Minibinder substitutions at the surface of a thioredoxin

The target is a thiol reductase thioredoxin from Micromonosporaceae: MADRLRMEASAGRGPMSYVVPVTDATYRARVVESPTPVLLVFLPSGGEVRRAFAPVLAEVAQRLGDGLLVATVDVATNPVTTRAWGVTQTPTSVLFDQGVMQRVLLGVRPADRLVEEIEQAVGPSIATP

The starting design is a minibinder of 63 residues: MSPAERVERALQPMKPKEAALTRRNFLRAEEYLRSGDISRDAFLHWVDGIGYLGEKAAREAAA

The predicted pose of the binder on its target:
């Protein structure tokens, strides 16, 4: 439980300072123009799915550090981005490198599995910051 | 009109960098469709999304 308190207490920048919300207005700057790979995660506004995946995403962001941006899209309030990527179910995670899709990952997944997939797909980009 | 033709039409009003990235991402989606990593229904939803983005870009260019 210390890890949950640390995650909540890390908030010099707010509760989700390691995971960046992306909106229809900010998508281009955060994803398309990102200097690092981006894991863009489409989530519902709340509920059990979001609660289950949020700590996983925070762990992924912590482990991969400045080499990866972990970002979320609330599908209820960001229809342009959601529609642009054909997202019909949540959670859906899309891994980008230099604005180009590298992986589409469906469902809640353990942090170890996400890190493994990310390193397989964009490991050279992360390893050479 | 085929998915590829719809995408090419949508790309025309986009800025060059945006069009190039969108085209490259469309090619990746086609690869995923061929490999079975996404369904045809999901693929067509994404093509419709690109069409929507093209319409949006056309409106921005006209402003």
């Amino acid at each position: 439980m210390a890890d949950r308190l640390r995650m909540e207490a890390s908030a010099g920048r707010g509760p989700m300072s390691y995971v960046v919300p992306v909106t229809d207005a900010t998508y281009r700057a955060r994803v398309v123009e990102s200097p690092t790979p981006v894991l863009l995660v489409f989530l519902p506004s709340g509920g059990e799915v979001r609660r289950a995946f949020a700590p996983v995403l925070a762990e992924v962001a912590q482990r991969l550090g400045d080499g990866l941006l972990v970002a979320t899209v609330d599908v209820a309030t960001n229809p342009v981005t959601t529609r642009a990527w054909g997202v019909t179910q949540t959670p859906t995670s899309v891994l980008f490198d230099q604005g180009v899709m590298q992986r589409v990952l469906l469902g809640v997944r353990p942090a170890d599995r996400l890190v493994e997939e990310i390193e397989q797909a964009v490991g050279p980009s992360i390893a050479t910051p | 009109m085929s998915p590829a033709e719809r995408v090419e039409r949508a790309l025309q009003p986009m800025k060059p960098k945006e069009a190039a990235l969108t085209r490259r991402n469309f090619l990746r989606a086609e690869e995923y469709l061929r490999s079975g990593d996404i369904s045809r229904d999901a693929f067509l939803h994404w093509v419709d999304g690109i069409g929507y983005l093209g319409e949006k870009a056309a409106r921005e260019a006209a402003a």

The site combines a target helix bearing V80, R83, A84 and W85 with a loop and strand running from G99 to V104. The binder's second helix lies along the strand, hydrogen bonding to its backbone, while its third helix rests against the target helix. Every structure and effect here comes from a model's prediction of the interface, and none is measured. Each round alters the best design so far, called the incumbent.

What happens with L21F, in the binder's second helix?

Result: It scores level with the incumbent, so L21 stays. Leucine touches target G99, and phenylalanine also reaches target V31, V32, W85 and F96, while binder E60 gains a salt bridge to target R28. The wider contact brings no predicted advantage.

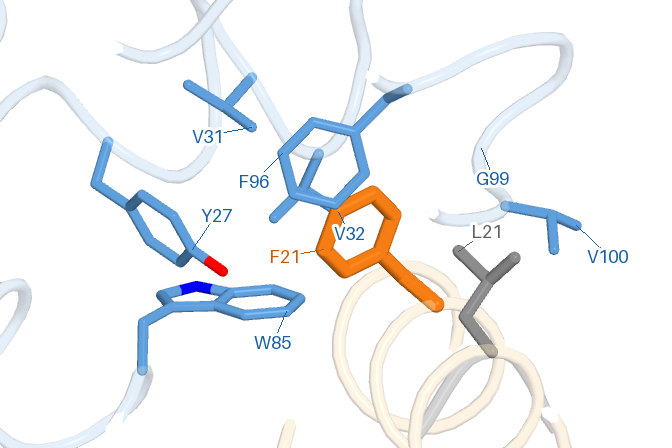
L21F beside target V32, W85, F96 and G99, with the old side chain gray, the new one orange and target residues blue. These views use one predicted model apiece and draw its polar contacts as dashes; the discussion ignores those that don't recur across predictions.

How does N25Y fare, a turn further along?

Result: The variant scores below the incumbent. Asparagine sits against target W85 and V100 and hydrogen bonds to the backbone of target G99 and M101. With tyrosine the binder cannot be placed reliably, perhaps because the ring cannot reproduce those close bonds.

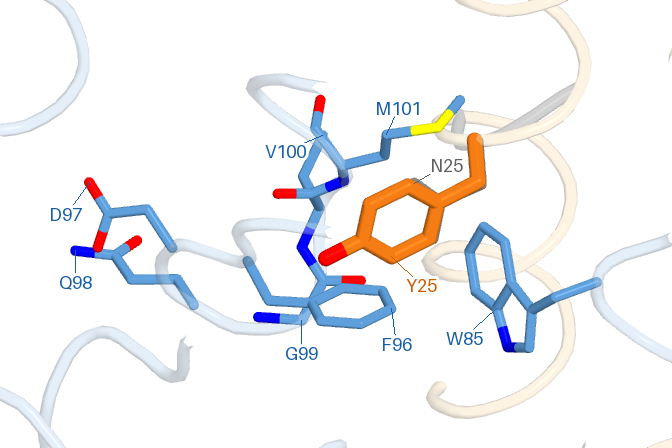
N25Y overlaid on the earlier pose, near target W85, G99, V100 and M101.

What about N25M at the same position?

Result: This too scores below the incumbent, and the binding arrangement is uncertain. Methionine is flexible but has no amide. Both replacements suggest that the target's backbone needs a compact polar partner here.

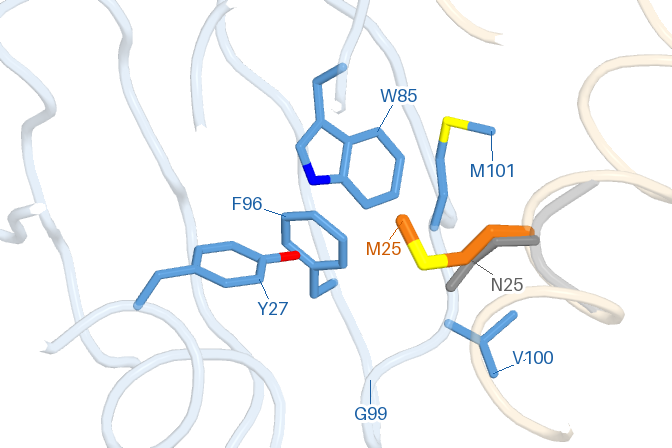
N25M overlaid on the earlier pose, with target W85, G99 and M101.

What does G49T do in the third helix?

Result: It scores below the incumbent. Glycine only grazes target R83 and A84, and threonine leaves the complex poorly defined. A branched side chain may crowd the place where the helices meet.

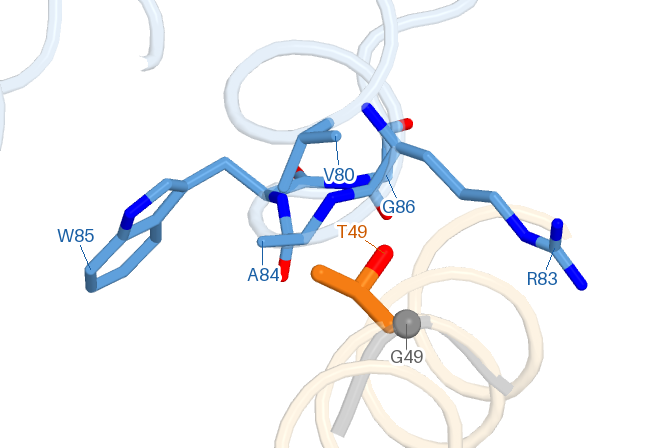
G49T on the earlier pose, facing target R83, A84 and W85.

How does the same helix respond to L53P?

Result: Proline scores below leucine. The original side chain leans on target A84, whereas the variant has no dependable placement. Proline lacks a backbone amide hydrogen and probably distorts the helix.

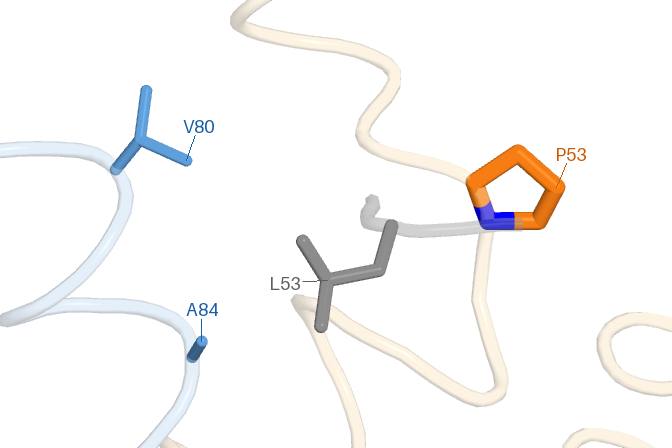
L53P on the earlier pose, beside target V80 and A84.

What follows from A29G, in the second helix?

Result: It scores above the incumbent and is carried forward. Alanine and glycine both just brush target M101, so the contacts do not explain the gain. Removing the methyl group might let the helix settle closer.

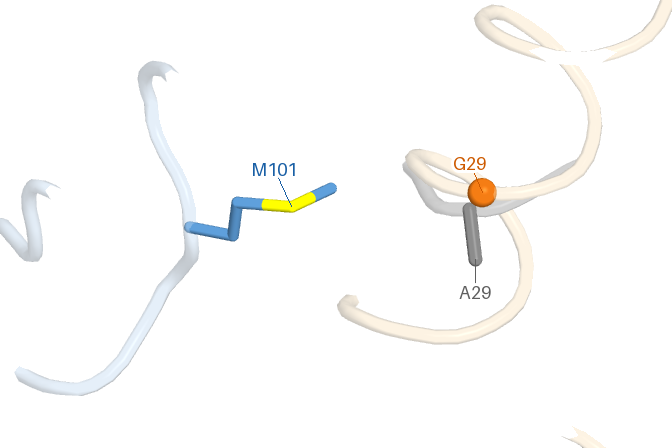
A29G next to target M101.

What is the effect of D37W, in the loop between these binder helices?

Result: The design scores far below the incumbent. Aspartate has no consistent contact with the target, and with the bulky tryptophan the model is unsure where the binder sits. No lost contact at this position accounts for the drop.

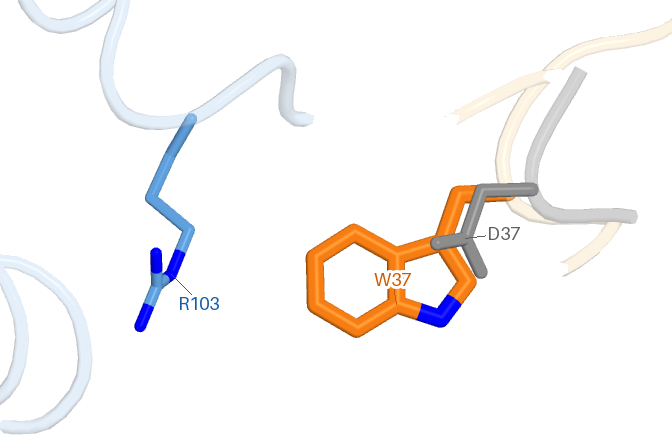
D37W near target R103.

How does Y52L compare, in the third helix?

Result: It scores far below the incumbent. Tyrosine lies across target V80 and R83, while leucine yields no trustworthy complex. A broad ring may cover the valine and the arginine's carbon chain in a way that shorter leucine cannot.

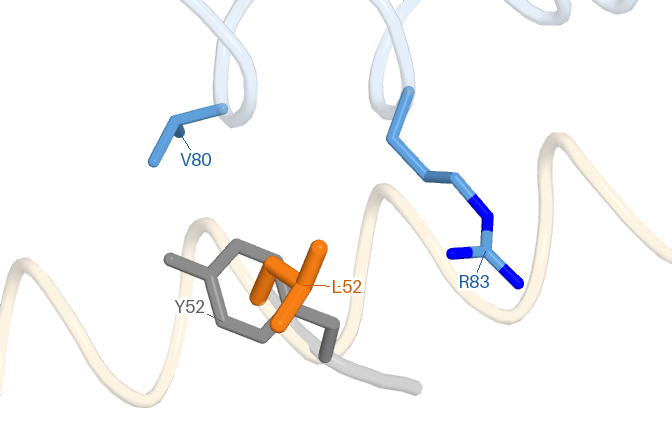
Y52L with target V80 and R83.

What if L21S and R28L are made together in the second helix?

Result: The pair scores far below the incumbent. Binder L21 nestles against target V32, G99 and V100, and binder R28 hydrogen bonds to the backbone of target M101 and Q102. The variant's placement is unresolved. Serine sheds nonpolar surface and leucine has no side-chain donor, so either could be responsible.

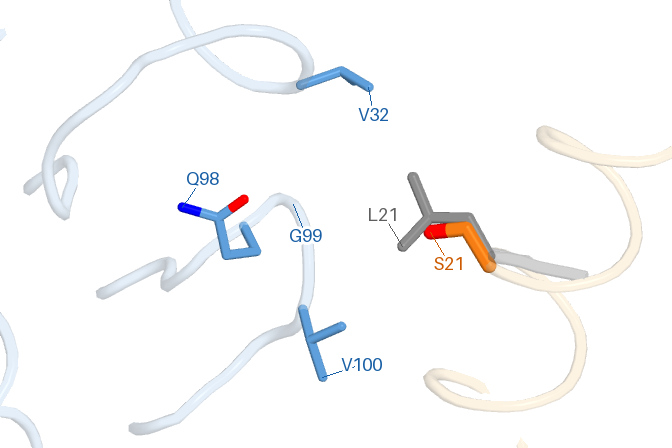
L21S on the earlier pose, near target V32, G99 and V100.

Where does I50V, in the third helix, leave the design?

Result: It scores below the incumbent. Both side chains only skim target A84, and binder H45 picks up contact with target G86. These contacts leave the decline unexplained, though valine might fill the binder's own core less well.

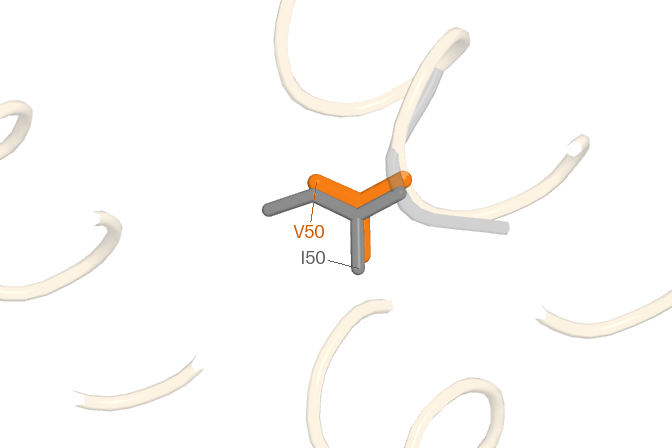
I50V, with no target residue near enough to draw.

What comes of pairing Y32Q in the second helix with G49I in the third?

Result: This round scores far below the incumbent. Tyrosine touches target V104 and hydrogen bonds to its backbone, and glycine lies near target R83 and A84. No reliable complex emerges after the substitutions. Crowding at binder position 49 would fit the G49T round, but the effects cannot be separated.

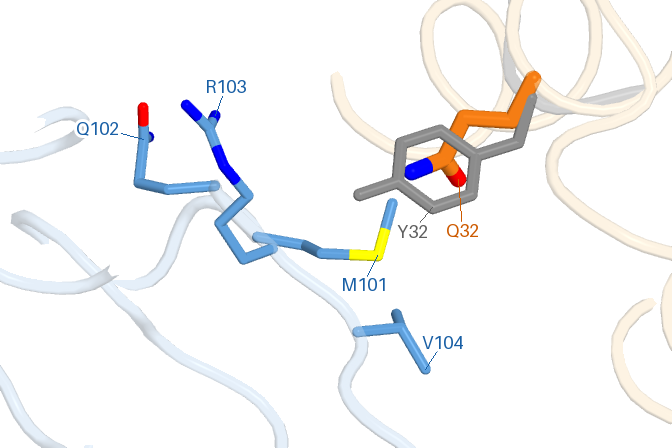
Y32Q on the earlier pose, along target M101 to V104.

How does W46F fare in the third helix?

Result: The variant scores above the incumbent and replaces it. Either ring rests on target W85. Elsewhere, binder H45 gains contact with target G86, and binder R28 loses its packing against target M101. The smaller ring plausibly keeps the aromatic contact while fitting more easily.

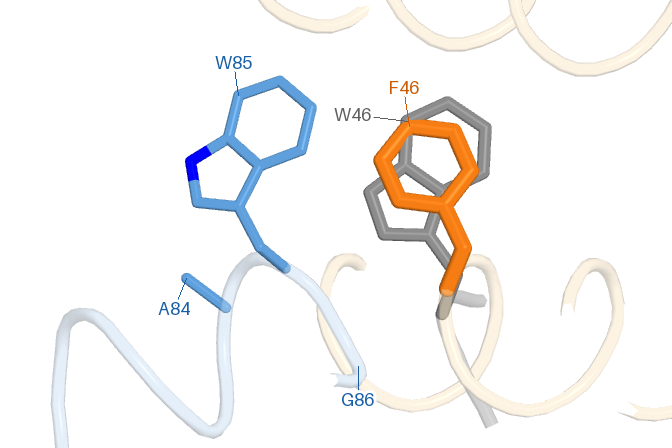
W46F beside target A84, W85 and G86.

What happens when Y32L is combined with D37W in the neighbouring loop?

Result: Together they score far above the incumbent, and both are kept. Leucine trades tyrosine's contacts with target R103 and V104, including the backbone bond, for nonpolar contact with target M101. Tryptophan lies against target R103, a pairing that suits an aromatic face and a positive charge. Binder R28 gains packing against target M101 and Q102 and a bond to the latter's backbone.

D37W alone scores far below an earlier incumbent, so its effect appears to depend on its surroundings. Leucine may clear room near target R103, but Y32L is not tested alone, and the credit belongs to the pair.

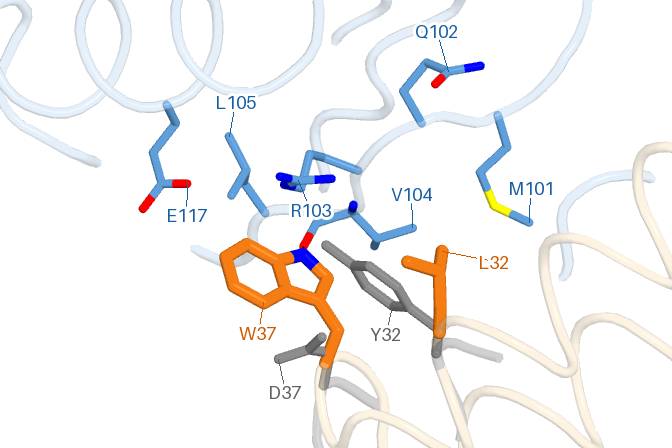
Y32L and D37W with target M101, Q102, R103 and V104.

What does H45S do in the third helix?

Result: It scores about even with the incumbent, which keeps H45. Histidine meets target G86 and T88, while serine retains only G86. The reach to T88 seems to matter little.

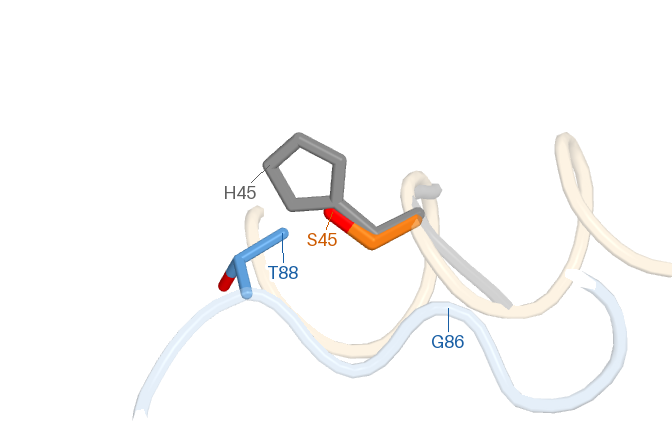
H45S near target G86 and T88.

How does the second helix take G29Y?

Result: Tyrosine scores far below glycine. The incumbent has only glancing contact with target M101 here, and the variant cannot be positioned with confidence. Since alanine also trails glycine, space is probably tight.

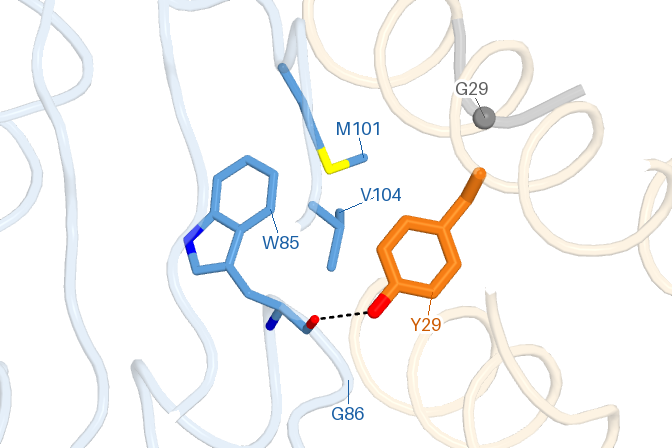
G29Y among target W85, G86, M101 and V104.

What about R28L on its own?

Result: It scores far below the incumbent. Arginine runs along target V100, M101 and Q102, bonding to the backbone of M101 and Q102. With leucine the complex is uncertain. These contacts appear to outweigh any repulsion from nearby target R103, and their loss could also explain the round with L21S.

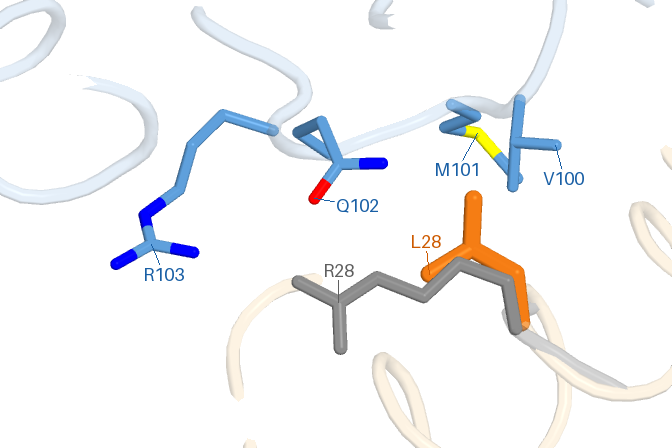
R28L on the earlier pose, along target V100 to R103.

The best design overall carries A29G, Y32L, D37W and W46F. It scores far above the start, and its interface is predicted with confidence.

Its sequence is: MSPAERVERALQPMKPKEAALTRRNFLRGEELLRSGWISRDAFLHFVDGIGYLGEKAAREAAA

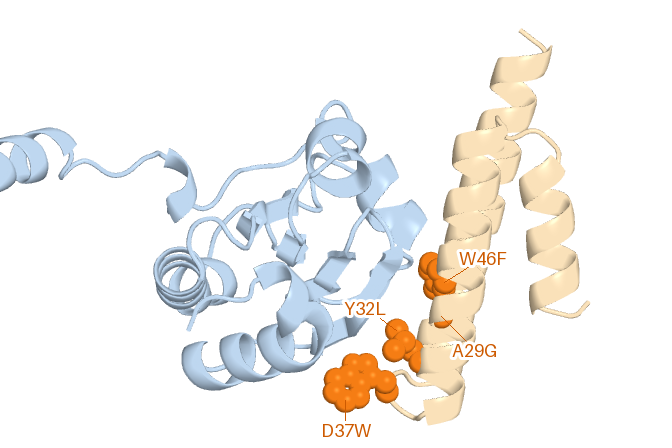
The final complex, with the target pale blue, the binder pale orange and side chains that differ from the start as orange spheres.

What does this target want from a binder?

The predictions favor polar side chains that bond to the target's backbone from G99 to Q102, supplied by binder N25 and R28. Against the target helix, they favor an aromatic ring at binder position 52 over V80 and R83, phenylalanine at 46 against W85, and leucine at 53 on A84. Binder L32 and W37 are favored as a pair, covering target M101 and R103.

They also favor glycine at binder positions 29 and 49 and isoleucine over valine at 50, while tolerating L21F and H45S. They weigh against bulk at either glycine, proline at 53, loss of the backbone-bonding side chains at 25 and 28, and tryptophan at 37 introduced on its own.